# Mutating a minibinder against glucosamine 6-phosphate N-acetyltransferase

The target was glucosamine 6-phosphate N-acetyltransferase.

Target sequence: MLLDETPLFEPSLLQELDWSKNTAPFSPPISPSSPGEGLVLRPLCTADYNRGFFKVLSQLTQTGDVTAEQFTKKFEHMKKTGDYYVIVVEDTALRQIVATATLITEHKFIHSCSKRGRVEEVVVSDVCRGKQLGKLLVSTLTLISKKLKCYKITLECAPKNVAFYEKFGYAASDEAYMQCRFFD

Starting binder: MKLTKKVEELVKSLEIGDYAYARTPAVVIDKNGKKEKRKILIRWFRNKKGELKEYIYVPANAKVIISKKDLENMKVTVYGPDGEIKKILVN

This is the structural model for those sequences.
């Protein structure tokens, strides 16, 4: 099985974003094309398996023991489906992933057969905190969702993080979040 | 973008799964004419279909200007998919 640099989605989607439409404040200024000294923001690729992608994800929740084969198979499924936009920030000197976030688009019949965006799995490596990367990733995915013509973008967060997302134009809803867990 | 002949030959020789990196000073001019001096990353790889791809992480339609000196001094590193260095081109 071959791990390579093939992107999950076309990088032109990121490069074509009109960053002047971003409303989140950044000090110092950063953008998807200039995320910080020595950093690159780009789509996930399968070579990221060897760049600590799962190490960063494990800061958020359990990942399990994922083989390169399992990762590649899931990656190819997501790429073929086309509704998954996983972005990463790579430290190019270390050649390691230091942050990631996922946008999923969900197709709907409502809103004239539209779709909505859902932000998942925003995580920044402990060593890169304070560089505005979480804010950058969320702002980038928000603009992608708008570019893809989503009628809204949603996420779930711990109550302590509500104020963080409110800075980007998100609002807490009055809907309950309900779940039914399945135990193995 | 104009590359030296040595760099062009190196990137054309990439095997499937390998990639090459260059970090170089450049002037980036966006679609509105705003100039920014910074180091840019250029990444090349040969995909599973055998196609050579070039990614420069700048805004769409940006003009990228690299001086003749910086082009001639460009360090290009070839990595395998596991991140091991396979080759380094320096002038």
């Amino acid at each position: 099985m071959l791990l390579d640099e093939t992107p999950l989605f076309e990088p032109s989607l990121l490069q074509e974003l009109d960053w002047s439409k971003n409303t989140a404040p950044f000090s110092p200024p950063i953008s998807p094309s200039s995320p910080g000294e020595g950093l690159v923001l780009r789509p996930l690729c399968t070579a990221d398996y060897n760049r600590g992608f799962f190490k960063v994800l494990s800061q958020l929740t359990q990942t399990g023991d994922v083989t390169a084969e399992q990762f590649t198979k899931k990656f190819e499924h997501m790429k073929k489906t086309g509704d998954y936009y996983v972005i990463v920030v790579e430290d190019t000197a270390l050649r390691q992933i230091v942050a990631t976030a996922t946008l999923i688009t969900e197709h709907k019949f409502i809103h004239s057969c539209s779709k909505r965006g859902r932000v998942e799995e925003v995580v920044v490596s402990d060593v890169c905190r304070g560089k505005q990367l979480g804010k950058l990733l969320v702002s980038t995915l928000t603009l992608i969702s708008k570019k893809l013509k989503c009628y809204k973008i949603t996420l779930e967060c711990a109550p302590k993080n509500v104020a963080f997302y409110e800075k980007f134009g998100y609002a807490a809803s009055d809907e309950a979040y309900m779940q039914c867990r399945f135990f193995d | 973008m104009k590359l030296t002949k040595k760099v062009e030959e190196l990137v054309k020789s990439l095997e499937i799964g390998d990639y090459a990196y260059a970090r170089t000073p450049a002037v980036v001019i966006d679609k509105n004419g705003k100039k920014e001096k910074r180091k840019i990353l250029i990444r090349w790889f040969r995909n599973k279909k055998g196609e050579l791809k070039e990614y420069i992480y700048v805004p769409a339609n940006a003009k990228v200007i690299i001086s003749k000196k910086d082009l001639e001094n460009m360090k290009v590193t070839v990595y395998g998919p596991d991140g091991e260095i396979k080759k380094i081109l320096v002038n």

All structures and changes in binding reported here were predicted, not measured.

## Design 1: Glu36 to Asp, Arg43 to Glu, Tyr57 to Gln

In the starting binder, Arg43 formed salt bridges with target Glu5 and Glu90, Tyr57 lay against target Val40 and Arg42, and Glu36 grazed target Ser34.

For this variant, predicted affinity fell far below that of the start. No reliable binding pose emerged, possibly because Glu43 would face two acidic target side chains.

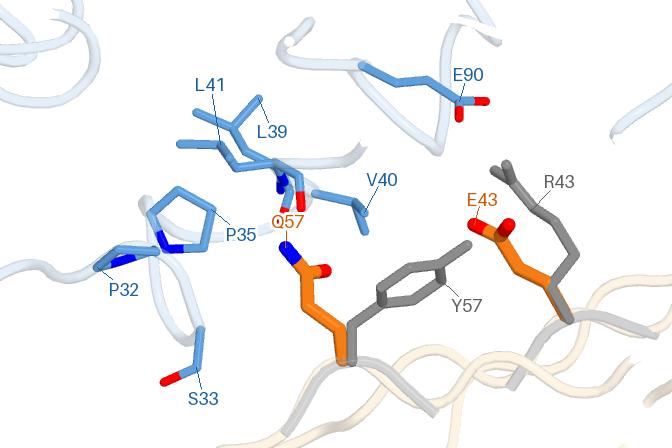
Arg43 to Glu and Tyr57 to Gln overlaid on the earlier pose, with old side chains gray, new ones orange and target residues, including Val40 and Glu90, blue. Here and below, any dashes link polar atoms that lie close in one sampled model; a bond that most other predictions lack is treated as absent in the text.

## Design 2: Pro59 to Ala, Asp70 to Asn

The binder's loop residue Pro59 rested on target Ser33, while Asp70, in a helix, had no lasting target contact.

Predicted binding improved, and this design became the running best. Ala59 only brushed target Gln15 and Ser33, and Asn70 stayed off the interface. Removing proline may have relaxed the loop, but the contacts did not explain the gain.

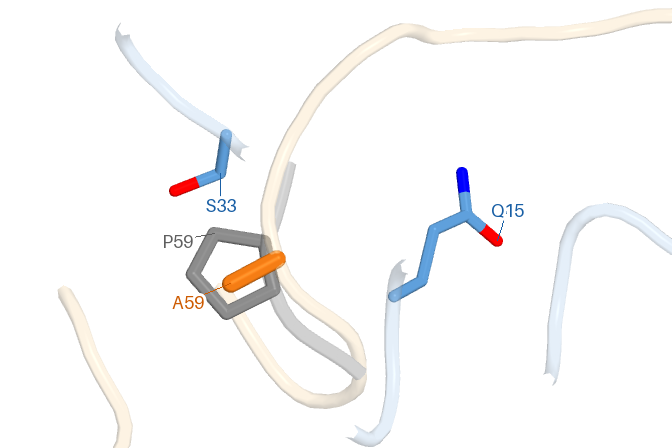
Pro59 to Ala beside target Gln15 and Ser33.

## Design 3: Tyr19 to Trp, Lys48 to Phe

Binder Tyr19 leaned on target Glu5. Lys48 touched target Asp4 and paired with target Glu76.

Against the running best, these mutations were predicted to make a poorer binder. Trp19 met target Arg51 instead, Phe48 lay on target Leu2 and Asp4, and binder Arg43 lost its packing against target Glu5. The new aromatic contacts may not have repaid the lost salt bridge.

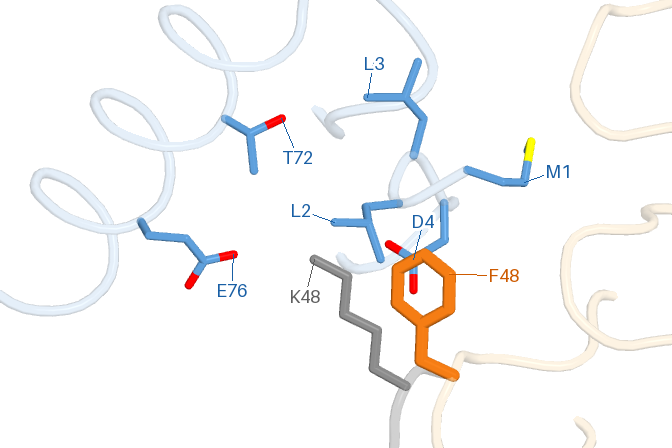
Lys48 to Phe near target Leu2, Asp4 and Glu76.

## Design 4: Tyr19 to Lys, Arg38 to Lys

Binder Tyr19 sat against target Glu5, and Arg38 hydrogen-bonded to the backbone of target Ser33.

The model suggested lower affinity than before. Lys19 reached target Leu3, Glu5 and Ala47, while Lys38 kept the backbone bond and added one to target Ser34. These contacts offered no clear explanation, though losing the aromatic ring may have mattered.

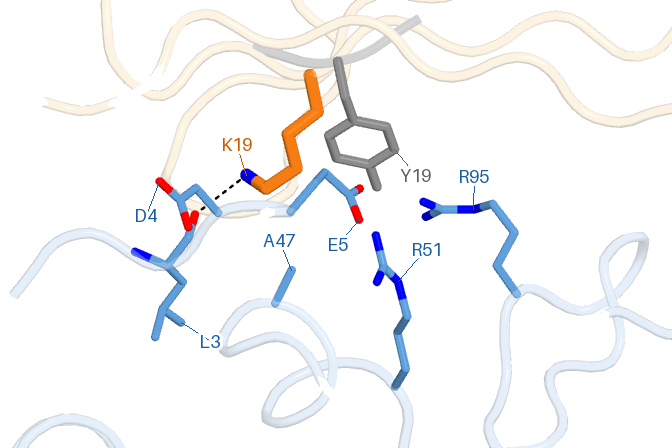
Tyr19 to Lys among target Leu3, Glu5 and Ala47.

## Design 5: Ile16 to Lys, Arg23 to Lys, Ile56 to Gln

Binder Ile16 grazed target Leu2, and Arg23 skimmed target Glu37, Gly38 and Thr92. The backbone of Ile56 hydrogen-bonded to target Gln15.

Computed affinity fell relative to the running best. All three positions kept their contacts, but binder Arg43 and Phe45 lost packing against target Glu5 and Thr6, respectively, suggesting an indirect cost.

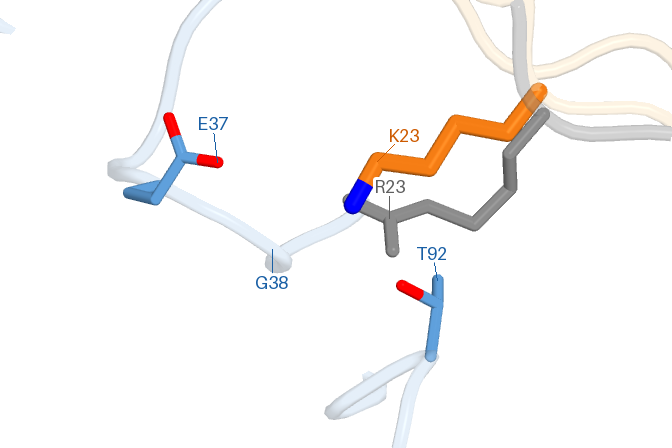
Arg23 to Lys beside target Glu37, Gly38 and Thr92.

## Design 6: Arg38 to Asn, Lys48 to Ile, Val58 to Ser

Binder Arg38 bonded to the backbone of target Ser33, Lys48 paired with target Glu76, and Val58 brushed target Gln15 and Ser33.

Modelled binding was severely impaired, and the binder could not be placed with confidence. Isoleucine cannot form a salt bridge and asparagine lacks arginine's reach, so two polar anchors may have gone together.

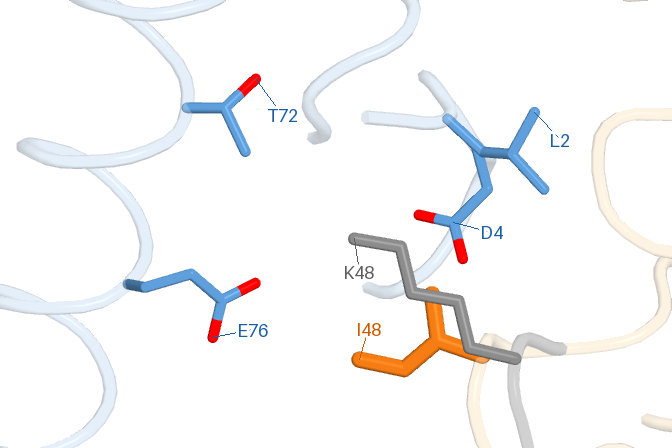
Lys48 to Ile near target Asp4 and Glu76.

## Design 7: Leu41 to Gly, Arg43 to Glu

On the binder's second strand, Leu41 covered target Val40 and Arg43 bridged target Glu5 and Glu90.

The pair was predicted to give a far poorer binder, with no dependable pose. Charge reversal was again a plausible cause, although glycine also removed a hydrophobic side chain and tends to destabilize strands.

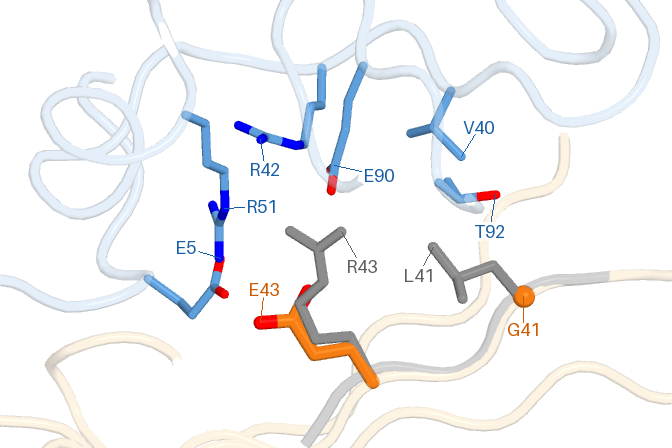
Arg43 to Glu and Leu41 to Gly overlaid on the earlier pose, near target Glu5, Val40 and Glu90.

## Design 8: Arg43 to Gln, Ala60 to Lys, Tyr79 to Phe

Binder Arg43 held the same two glutamates, Ala60 sat against target Gln15 and Glu16, and Tyr79 rested on target Arg95.

The model put affinity much lower than before and found no convincing pose. Neutral glutamine may have left the target glutamates without a positive partner, though its effect was not isolated.

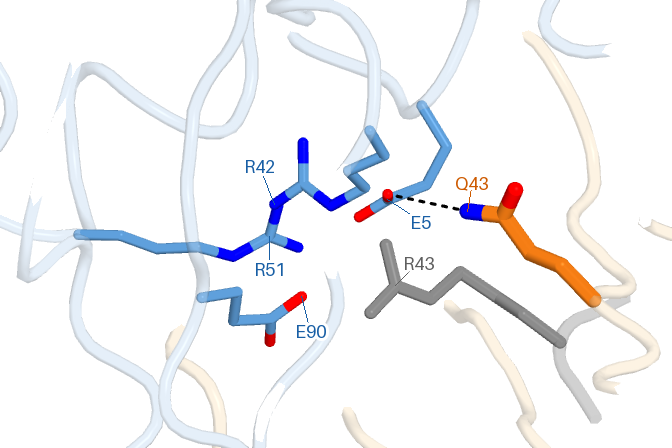
Arg43 to Gln among target Glu5, Arg42, Arg51 and Glu90.

## Design 9: Arg43 to Tyr, Lys48 to Asn, Gly83 to Gln

Binder Arg43 and Lys48 supplied salt bridges to target Glu5, Glu90 and Glu76. The backbone of Gly83 bonded to target Arg95.

Predicted affinity dropped steeply relative to the running best, and the binder's placement was uncertain. Removing both positive charges probably contributed.

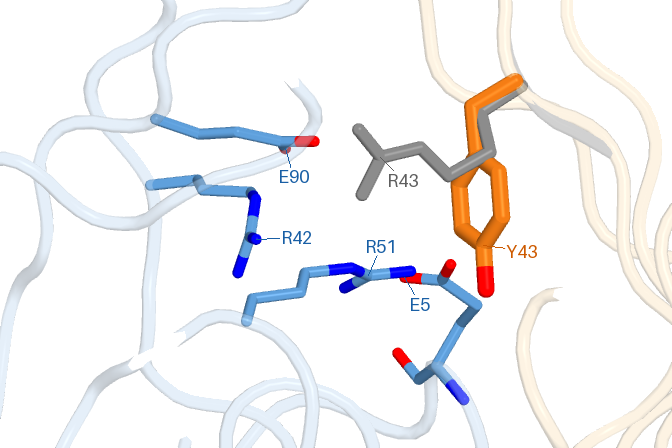
Arg43 to Tyr overlaid on the earlier pose, near target Glu5 and Glu90.

## Design 10: Tyr21 to Arg, Arg43 to Gln, Ala60 to Lys

Binder Tyr21 hydrogen-bonded to target Glu90 and touched target Arg95. Arg43 bridged its glutamates close to the like charges of target Arg42 and Arg51, and Ala60 met target Gln15 and Glu16.

Computed binding improved, making this the running best. Arg21 took over the salt bridge to target Glu90, though it too lay near the target arginines. Gln43 hydrogen-bonded to target Glu5, and Lys60 added a salt bridge to target Glu16.

Design 8 shared two of these mutations, which suggested that Arg21 made up for the missing charge. That design also lacked the hydroxyl of binder Tyr79, so the comparison was not clean.

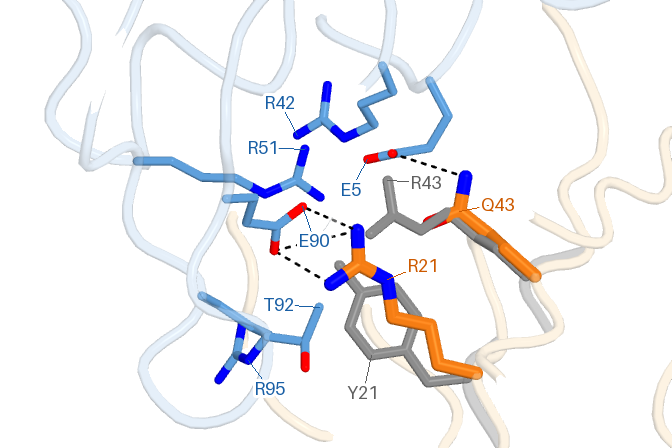
Tyr21 to Arg and Arg43 to Gln near target Glu5, Arg42, Arg51 and Glu90.

## Design 11: Arg21 to Phe, Phe45 to Leu, Ala59 to Gly

Binder Arg21 paired with target Glu90, Phe45 covered target Glu5 and Thr6, and Ala59 grazed target Gln15 and Ser33.

Against the running best, this was predicted to be a much poorer binder, lacking a trustworthy pose. Neither binder position 21 nor 43 now carried a positive charge, a likely cost alongside reduced packing and a looser loop.

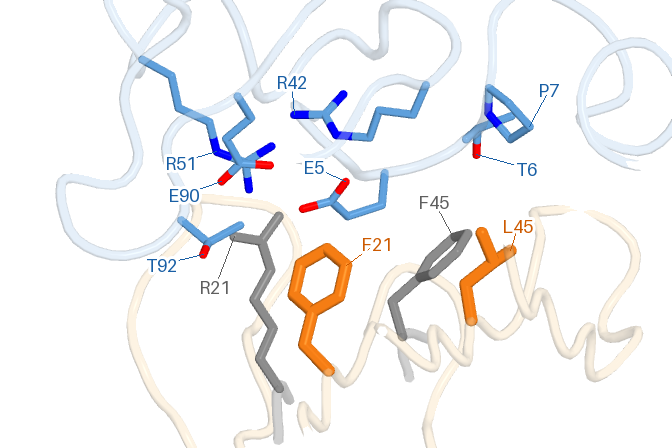
Arg21 to Phe and Phe45 to Leu near target Glu5, Thr6 and Glu90.

## Design 12: Glu36 to Lys, Arg38 to Gln

Both binder residues hydrogen-bonded to target Ser34, and Arg38 also held the backbone of target Ser33.

The model indicated that the mutations lowered affinity. Both new side chains merely brushed target Ser34, and binder Arg23 lost its salt bridge to target Glu37. A weaker hold on this target loop was the likely reason.

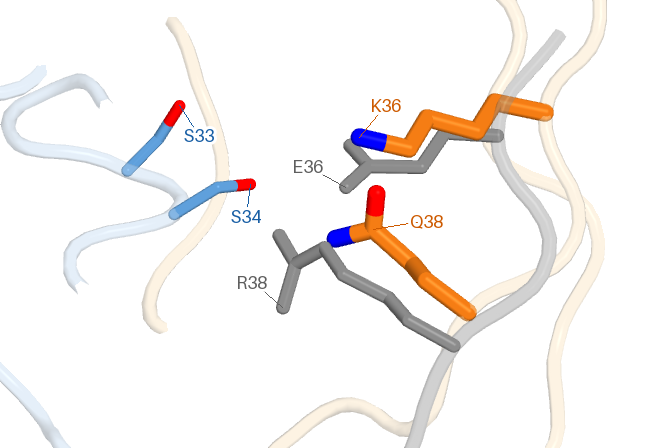
Arg38 to Gln and Glu36 to Lys beside target Ser33 and Ser34.

## Design 13: Gln43 to Ile, Glu51 to Lys, Ala59 to Ser

Binder Gln43 hydrogen-bonded to target Glu5, Glu51 made no lasting contact, and Ala59 skimmed target Gln15 and Ser33.

Predicted affinity rose, and this variant became the running best. Ile43 lay against target Glu5 without the hydrogen bond, while Lys51 and Ser59 added no contacts. Binder Tyr19 gained packing against target Asp4 and Ala47, and binder Arg23 against target Thr92, as some polar contacts disappeared. With Arg21 supplying the charge, position 43 may have suited a strand-favoring hydrophobic residue, though no mutation was tested alone.

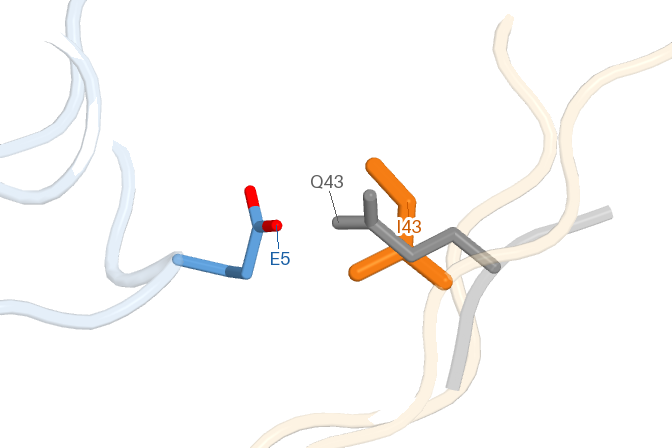
Gln43 to Ile beside target Glu5.

## Design 14: Tyr19 to Trp, Arg21 to Pro, Gly83 to Ser

Binder Tyr19 nestled against target Asp4, Glu5 and Ala47. Arg21 bridged target Glu5 and Glu90, and Gly83 grazed target Asn50.

Predicted binding was greatly impaired, and the pose shifted. Trp19 touched target Glu5 and Arg51, while Pro21 and Ser83 made no stable contact. Proline removed the salt bridges and probably distorted the binder's first strand.

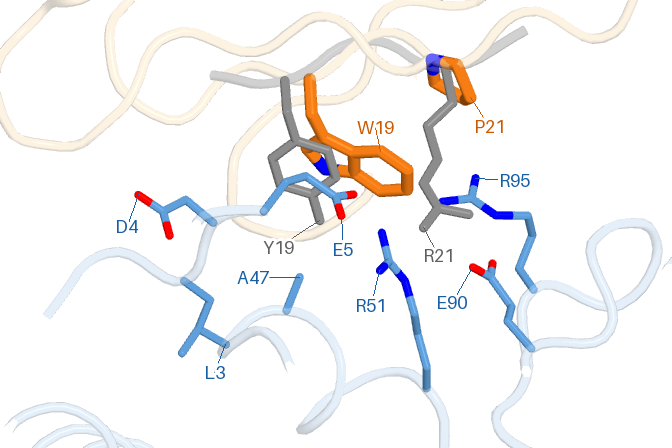
Tyr19 to Trp and Arg21 to Pro near target Glu5, Arg51 and Glu90.

## Design 15: Leu41 to Tyr, Val58 to Leu, Ser59 to Glu

Binder Leu41 sat on target Val40 and Thr92, the backbone of Val58 bonded to target Gln15, and Ser59 brushed target Gln15 and Ser33.

The mutations were predicted to leave a far poorer binder than the running best. Tyr41 reached target Gly38 and hydrogen-bonded to target Thr92, but binder Arg23 lost its own bond there. Leu58 lacked the backbone bond, and binder Tyr19 lost packing against target Asp4 and Ala47. The bulkier side chains may have unsettled the wider fit.

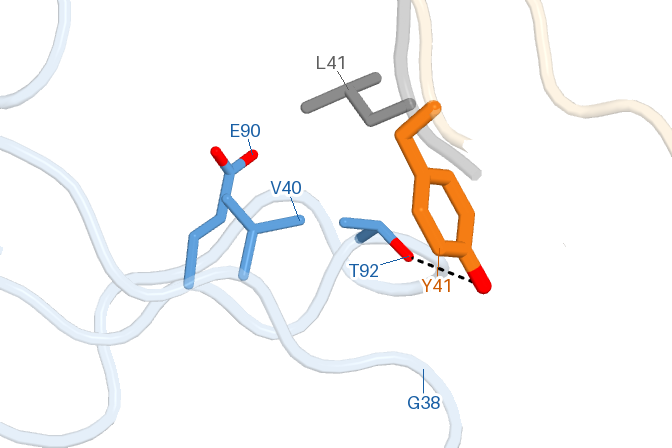
Leu41 to Tyr among target Gly38, Val40 and Thr92.

## The final design and what the predictions favored

Design 13 was the best overall, with a confidently modelled interface and far better predicted binding than the start. It carried Tyr21 to Arg, Arg43 to Ile, Glu51 to Lys, Pro59 to Ser, Ala60 to Lys and Asp70 to Asn.

Final binder: MKLTKKVEELVKSLEIGDYARARTPAVVIDKNGKKEKRKILIIWFRNKKGKLKEYIYVSKNAKVIISKKNLENMKVTVYGPDGEIKKILVN

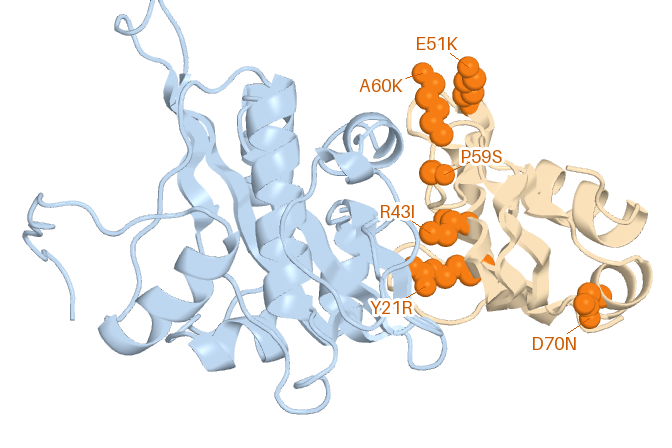
The final complex, with the target pale blue, the binder pale orange and side chains that differ from the start as orange spheres.

Although mutations always came in groups, the predictions consistently favored an arginine facing target Glu5 and Glu90, from binder position 21 or 43. The best arrangement placed Arg21 beside hydrophobic Ile43, with binder Tyr19 and Phe45 packed around target Glu5, and binder Leu41 and Tyr57 over target Val40.

At the edges, they favored binder Lys48 and Lys60 opposite target Glu76 and Glu16, binder Glu36 and Arg38 hydrogen-bonding to target Ser34 and Ser33, and a loop backbone able to bond to target Gln15. They argued against leaving the central glutamates without a positive partner, stripping those edge contacts, or putting larger rings at binder positions 19 and 41.